# Nanobody mutations at the surface of an ArsR-family regulator

The target was a putative transcriptional regulator of the ArsR family, possibly a single domain of it: MVVDQLRRSLSDDETDRLFQALADATRRDIVARVTAGEYSVSGLAALYTMSFAAVQKHVAVLERASLVTKEKRGREQIVRGNHEGLQKARHLLDQLELIWRQRASRIADILAEDDERDLP

The starting nanobody (VHH) was: QVQLQESGGGLVQPGGSLRLSCAASGFTSSPLIMGWFRQAPGKEREFVAASIVVIGRTNYADSVKGRFTISTDNAKNTVYLQMNSLNSGDTAVYYCAALTVSRGSGGPGGFAFYWGQGTQVTVSS

This is the structural model for those sequences.
């Protein structure tokens, strides 16, 4: 039941972009910062040992994954966490962790009942 | 090539402590979840602890809560298991496990699951 719902949720490109965006430590740190407060792109660049262009690329990846939003205020680009996208990510990660634990339990059950079964 | 390499197992007296390490290498992207399972002789492999690395959330089996602590060092792609107040029921082979996004799949099989080789923990006087 839960596995079937998660499989449907994980079958679209939007979900793939979300997990790929979060599979980078710098992008996770950016998300944490902009969820706690507003930052300009230039302000974020000042916090990292990175070029402005490299930070812009990270922010673009996060924006395409709907984890942050960007708003122009005068000459500045203001980055904020996207609450709805972040809640979706947390829900999917919790469901994924449950499936991960269930897979391990199935392997253990097979081994306990049949000593000759293969392990990965 | 993806590898998970455990270390830190050994023989310890009841009430003692051990710290297990698992170094992850060969991943093209950081794992989403890392954790530990264990298997005692003649028993099923059981969940011990997990870290949802992307959000820093941890989860523990009831049998180890308060005694074991999972932690991660993302810069080194390493997960640790600090095991305190060990008793004979903790004797097992401990396996590191990781889950990451599988390249080129958009369906339910879009994740790859990896096991380490295991490290023996033996608690005896």
């Amino acid at each position: 039941m839960v596995v079937d719902q998660l499989r449907r949720s994980l079958s679209d490109d939007e979900t793939d972009r979300l997990f790929q965006a979060l599979a980078d430590a710098t992008r996770r740190d950016i998300v944490a910062r902009v969820t706690a407060g507003e930052y300009s792109v230039s302000g974020l660049a000042a916090l990292y040992t990175m070029s402005f262009a490299a930070v812009q690329k990270h922010v673009a990846v996060l924006e395409r994954a709907s984890l942050v939003t960007k708003e122009k205020r005068g000459r500045e680009q203001i980055v904020r966490g996207n609450h709805e996208g972040l809640q979706k990510a947390r829900h999917l990660l919790d469901q994924l962790e449950l499936i991960w634990r269930q897979r391990a339990s199935r392997i253990a059950d097979i081994l306990a009942e049949d000593d000759e079964r293969d392990l990965p | 090539q993806v590898q998970l390499q455990e270390s830190g197992g050994g023989l310890v007296q009841p009430g003692g402590s051990l710290r297990l390490s698992c170094a992850a290498s060969g991943f093209t992207s950081s794992p989403l979840i890392m954790g530990w399972f264990r298997q005692a002789p003649g028993k099923e492999r059981e969940f011990v602890a997990a870290s949802i690395v992307v959000i820093g959330r941890t989860n523990y089996a009831d049998s180890v809560k308060g005694r074991f602590t999972i932690s991660t060092d993302n810069a080194k792609n390493t997960v640790y298991l600090q095991m305190n107040s060990l008793n004979s029921g903790d004797t097992a082979v401990y396996y590191c496990a990781a889950l990451t996004v599988s390249r080129g799949s958009g369906g339910p099989g879009g994740f790859a699951f990896y096991w380490g080789q295991g490290t023996q923990v033996t608690v005896s006087s």

The site was mostly helical. In the starting model, the binder's CDR loops covered a hydrophobic surface formed by target F19, L22, L93, L96 and W100, while its framework reached target W100, R101 and A104. Around this surface lay the target's A23 loop and its charged R28, R90, D94 and E97.

Every structure here was predicted and every binding outcome inferred from those predictions, with nothing measured. Residues are numbered sequentially along each chain, without an antibody numbering scheme. Each mutant was made from, and compared with, the best design so far, called the incumbent.

## A112S

The CDR3 mutation A112S was predicted to impair binding severely. Binder A112 had no steady contact with the target, yet with serine there the nanobody could not be placed reliably. The contacts did not explain why an added hydroxyl cost so much.

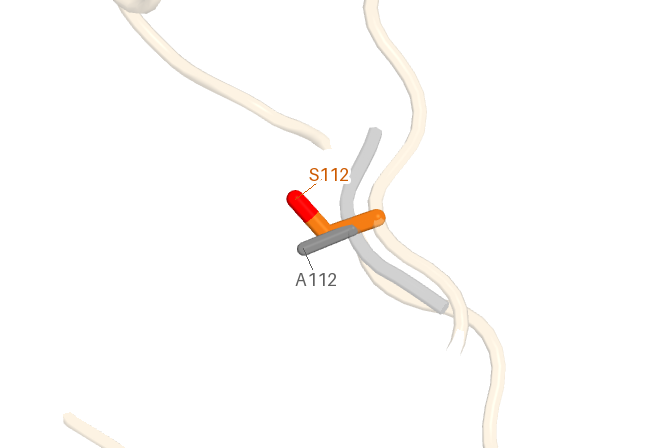
Binder A112S laid onto the earlier pose, with the old side chain gray and the new one orange; target residues, blue in these close-ups, are too distant to appear. Each close-up shows one of several predicted models, with close polar atoms joined by dashes; a bond that most other predictions lack is treated as absent in the text.

## N59H

With N59H in CDR2, the modelled interface deteriorated sharply. Binder N59 had only grazed target E97 and R101, and the mutant had no dependable binding pose. A bulkier, rigid imidazole may have fitted poorly beside those charged side chains.

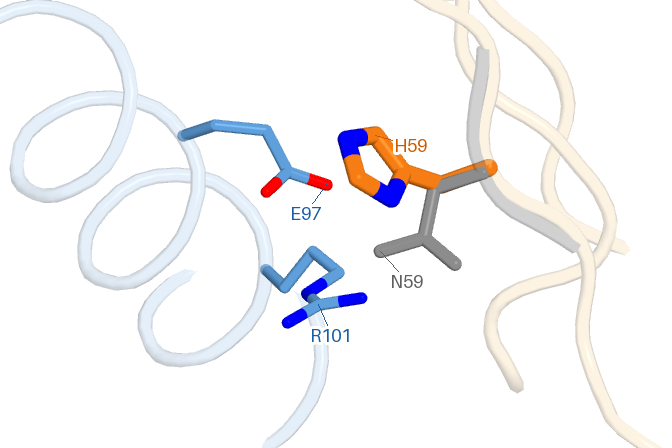
Binder N59H laid onto the earlier pose, beside target E97 and R101.

## V54F, R103S and P108R

A mutant combining V54F in CDR2 with R103S and P108R in CDR3 was predicted to bind far more weakly. Binder V54 had rested against target L22, R28 and L93, binder P108 had touched target R7, and binder R103 had no regular partner. No convincing complex emerged, so the loss could not be assigned to the larger ring, the relocated charge or the missing proline.

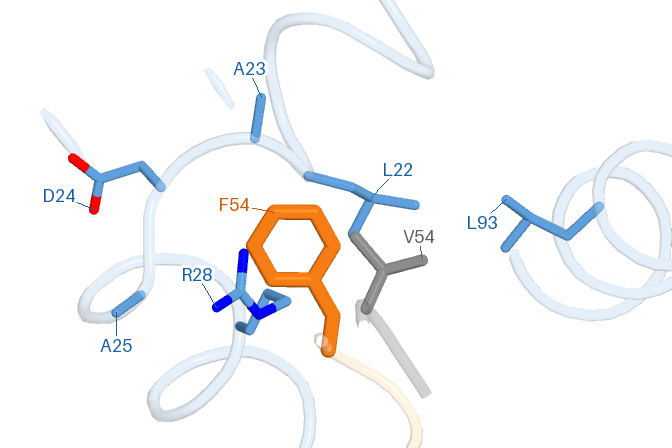
Binder V54F laid onto the earlier pose, among target L22, A23, D24, A25, R28 and L93.

## P108E

The modelled interaction got weaker with P108E. Glutamate might seem a natural partner for target R7, which the binder's proline had lain against, but there was no trustworthy pose to support a salt bridge. Proline restricts the backbone, so replacing it may have loosened CDR3.

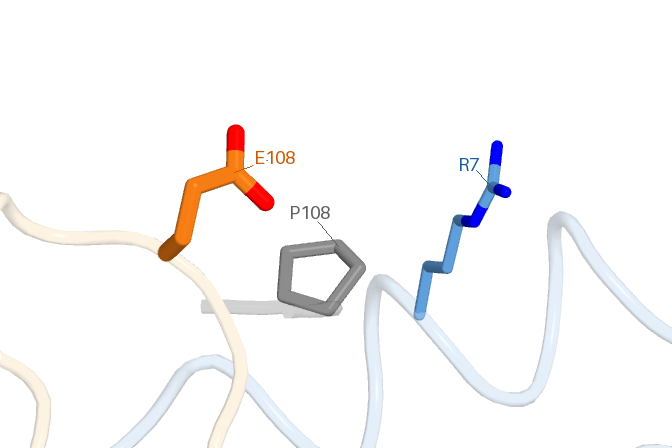
Binder P108E laid onto the earlier pose, next to target R7.

## F111E

F111E, also in CDR3, was predicted to impair binding. The binder's phenylalanine had nestled against target L10, F19 and L96, whereas the mutant's placement was uncertain. The likely problem was putting a carboxylate against nonpolar side chains, where it would shed water without gaining a compensating partner.

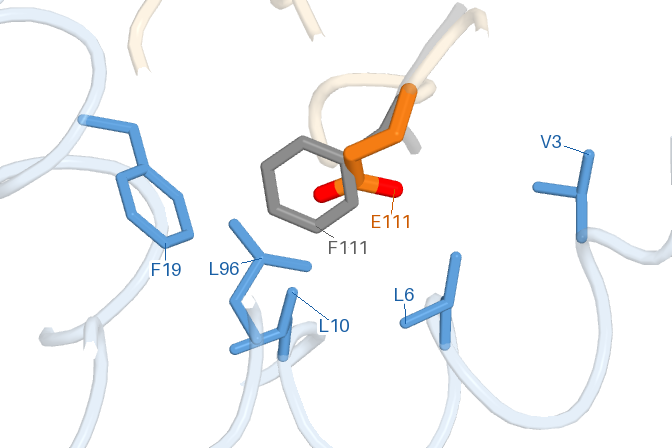
Binder F111E with target V3, L6, L10, F19 and L96.

## S29F

With S29F in CDR1, the modelled interface improved greatly. Binder S29 had only brushed target A23, and the phenylalanine packed against it. Nearby, the backbone of binder P31 gained a hydrogen bond to target R28, while framework W115 lost its contact with target I107.

An aromatic ring offers an alanine much more nonpolar surface than serine does, and it may have helped seat CDR1 along the target loop. This mutant became the incumbent, so S29F was carried forward.

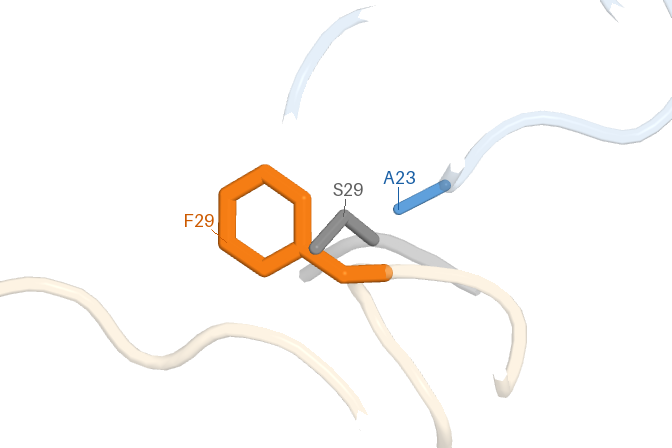
Binder S29F beside target A23.

## V54I, V101N and G106L

Adding V54I, V101N and G106L together made the modelled interaction much weaker. Binder V54 had contacted target L22, R28 and L93, binder V101 had lain against target F19 and Q20, and binder G106 had no lasting contact. The mutant found no well-defined pose. A polar amide beside target F19, a poorer fit at position 54 or the loss of glycine's flexibility could each have contributed.

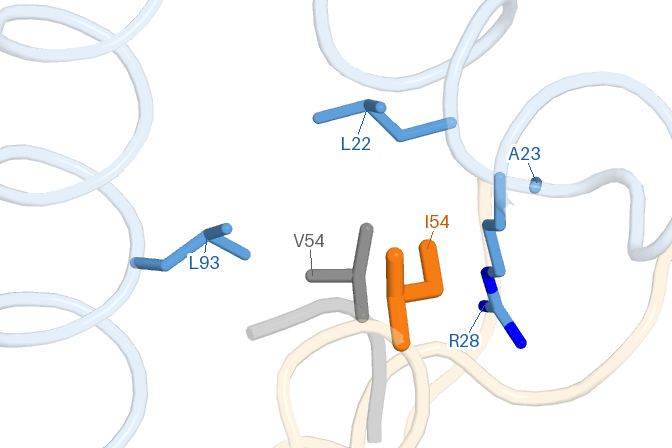
Binder V54I laid onto the earlier pose, with target L22, A23, R28 and L93.

## P31A, L32Y and T100V

The combination of P31A, L32Y and T100V was predicted to impair binding heavily. In the incumbent, the backbone of binder P31 bonded to target R28, binder L32 sat against target F19, L22 and A23, and binder T100 skimmed target A23. The mutant could not be positioned with confidence. Tyrosine may have crowded the leucine's space, or alanine may have relaxed CDR1, but this mutant did not separate the effects.

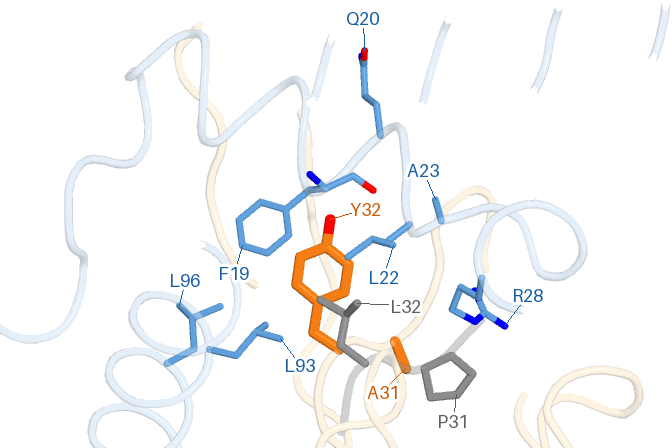
Binder L32Y and P31A with target F19, Q20, L22, A23, R28, L93 and L96.

## N59H, L99S and F113T

The modelled interface deteriorated badly with N59H, L99S and F113T. In the S29F incumbent, binder N59 hydrogen-bonded to target E97. Binder L99 covered target L96 and W100, and binder F113 met target W100 and I107.

No reliable pose remained. Small hydroxyl side chains would be expected to cover the target's tryptophan poorly. However, N59H alone had already been damaging in the starting design, so the CDR3 mutations were not necessarily to blame.

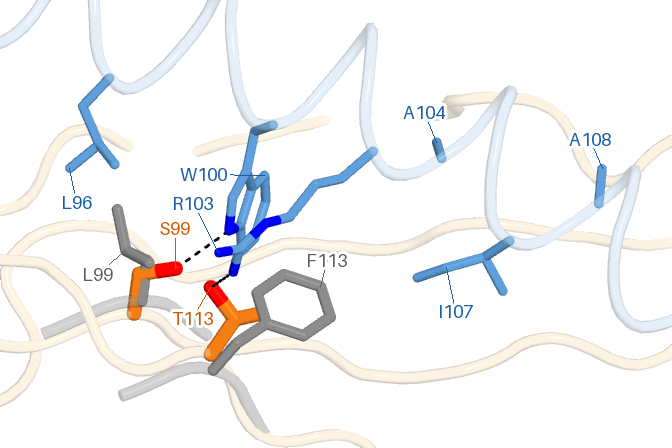
Binder F113T and L99S with target L96, W100, R103, A104, I107 and A108.

## I33G

The I33G mutant was predicted to bind much more weakly. Binder I33, in CDR1, had reached across target L96, E97 and W100, and without it the model gave no clear arrangement of the two chains. Glycine removes the side chain and frees the backbone, so it probably left a gap over the hydrophobic surface and may also have made the loop more mobile.

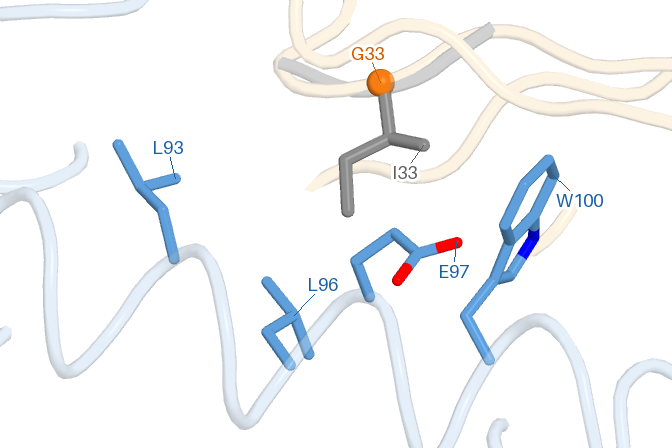
Binder I33G laid onto the earlier pose, with target L93, L96, E97 and W100.

## R103S

On its own, R103S left predicted binding essentially unchanged. Neither arginine nor serine at this CDR3 position held a steady contact with the target, which fitted the neutral outcome. Binder R57 picked up some packing against target D94, but the incumbent was kept.

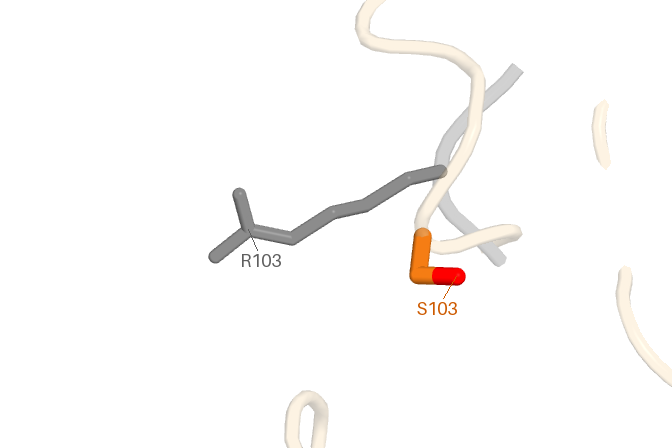
Binder R103S, with no target residue near enough to be drawn.

## N59L

N59L made the modelled interaction far weaker. The binder's leucine still touched target E97 but could not replace asparagine's hydrogen bond, and the pose shifted. Binder F37, F47 and I55 gained contacts with target R103, W100 and L93, respectively. Meanwhile, CDR1 lost the packing of F29 on target A23 and the backbone hydrogen bonds from S30 to target A23 and from P31 to target R28.

Together with N59H, this suggested that position 59 needed both the compact shape and the polarity of asparagine.

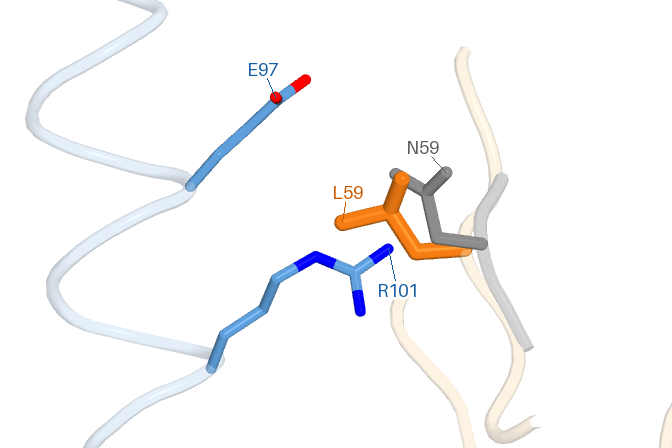
Binder N59L with target E97 and R101, the old binder laid onto the new pose.

## I55M

The modelled interface was about as good with I55M as without it. Binder I55, in CDR2, had leaned on target R90. Methionine kept that contact and also reached target A89, while binder R57 gained packing on target R90. The extra contacts brought no evident benefit, perhaps because a flexible methionine costs more to hold in place, and the mutation was not carried forward.

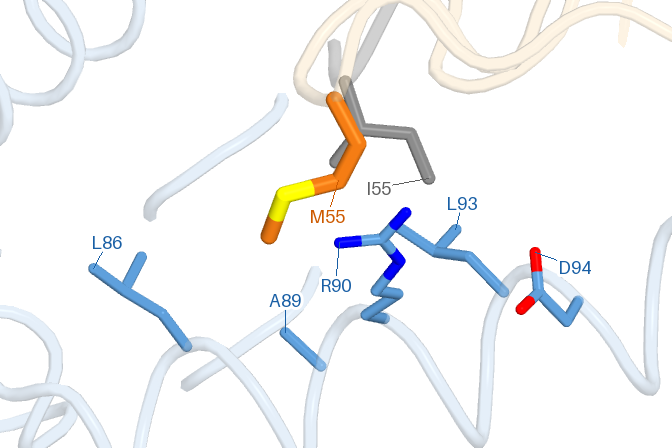
Binder I55M with target L86, A89, R90, L93 and D94.

## R57L

R57L in CDR2 was predicted to impair binding. Binder R57 had formed a salt bridge with target D94, which the shorter, uncharged leucine hardly reached. A new backbone hydrogen bond from binder G109 to target D16 did not make up the difference. The charge pair therefore appeared useful, even with the positive target R90 nearby.

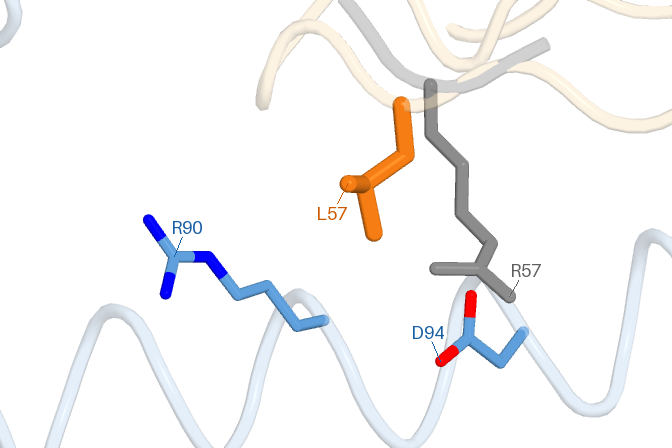
Binder R57L with target R90 and D94.

## S30R

With S30R, the nanobody was predicted to bind far more weakly. Binder S30 had lain against target A23, sharing a backbone-to-backbone hydrogen bond with it and making another backbone hydrogen bond with target R28. The mutant adopted a different pose, in which the arginine had no stable target contact.

Backbone bonds still depend on the side chain allowing a close approach. Arginine may have been too bulky here, or may have been repelled by target R28.

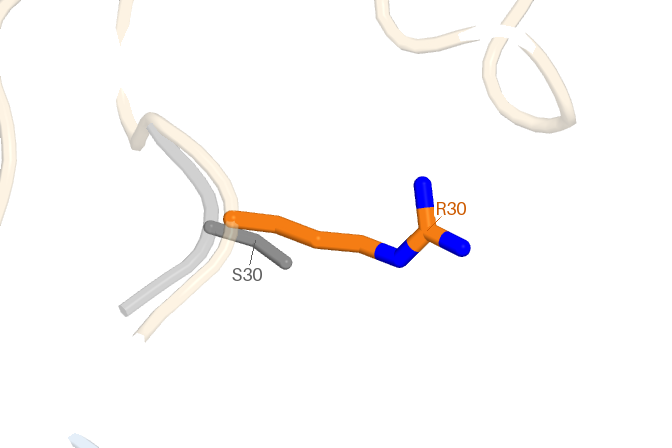
Binder S30R, the old binder laid onto the new pose, with no target residue close enough to be drawn.

## P31A

P31A alone caused the modelled interface to deteriorate steeply. The backbone of binder P31 had hydrogen-bonded to target R28, and the mutant had no credible pose. Alanine could in principle make the same bond, so proline's contribution was probably to hold CDR1 in shape. This mutation could have accounted for the earlier loss with P31A, L32Y and T100V, leaving the effects of the other two unknown.

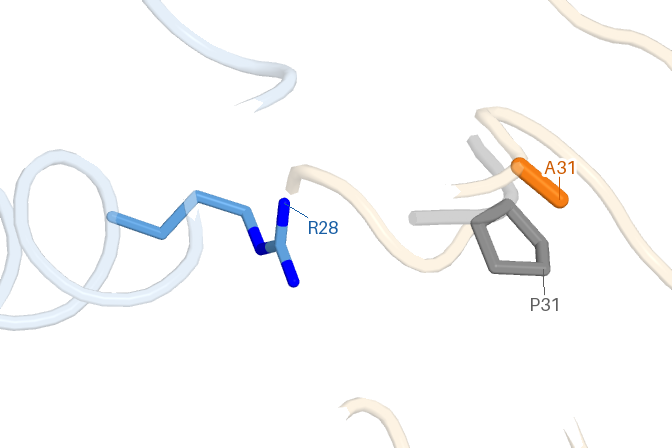
Binder P31A beside target R28.

## V54F, R103S and P108R in the S29F background

Applied to the S29F incumbent, V54F, R103S and P108R were predicted to improve binding, and all three were kept. Binder F54 retained valine's contacts with target L22, R28 and L93 and extended to target V31 and L86. Binder positions 103 and 108 had no steady target contact before or after, and binder F113 lost its contact with target I107.

Fuller packing of a hydrophobic recess by the ring was a plausible explanation. R103S alone had been neutral, but V54F and P108R were never separated, so the gain belonged to the set. The same set had been strongly unfavorable in the starting design. The backgrounds differed only by S29F, which may have steadied CDR1 enough for the larger ring to fit nearby.

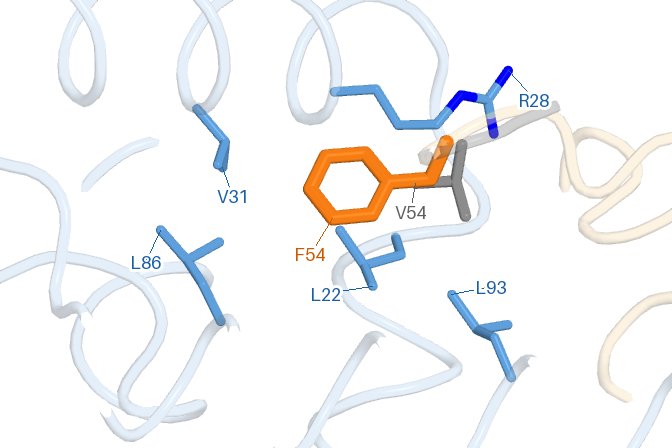
Binder V54F with target L22, R28, V31, L86 and L93.

## The design with S29F, V54F, R103S and P108R

The best design overall carried these four mutations and was predicted to bind far more tightly than the start, although its modelled interface was only moderately certain.

Its sequence was: QVQLQESGGGLVQPGGSLRLSCAASGFTFSPLIMGWFRQAPGKEREFVAASIVFIGRTNYADSVKGRFTISTDNAKNTVYLQMNSLNSGDTAVYYCAALTVSSGSGGRGGFAFYWGQGTQVTVSS

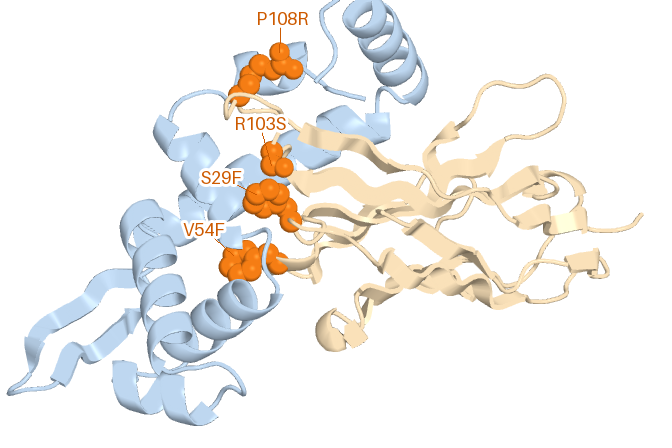
The whole final complex, with the target pale blue, the binder pale orange and the side chains that differ from the start as orange spheres.

## What this target wants from a binder

The predictions favored a CDR1 fitted closely against target A23 and R28. On the binder, that meant an aromatic F29, a small S30 and a rigid P31, the latter two making backbone hydrogen bonds. Arginine at 30 and alanine at 31 were both strongly disfavored.

Across the target's hydrophobic surface, the models favored nonpolar coverage. Binder L32, V101 and F111 met target F19, while binder I33, F37, L99 and F113 covered the patch around target L96 and W100. Single mutations supported this most directly at binder 33 and 111, where removing the side chain or introducing a charge, respectively, impaired predicted binding. Phenylalanine at binder 54 reached toward target V31 and L86, but the set containing it was favored only with F29 present.

At the target's acidic residues, the predictions favored polar partners: binder R57 for a salt bridge with target D94, and binder N59 for a hydrogen bond with target E97. They argued against leucine at either position and histidine at 59. Binder 55 tolerated methionine and 103 tolerated serine, but A112S showed that a position without target contacts was not automatically safe to change.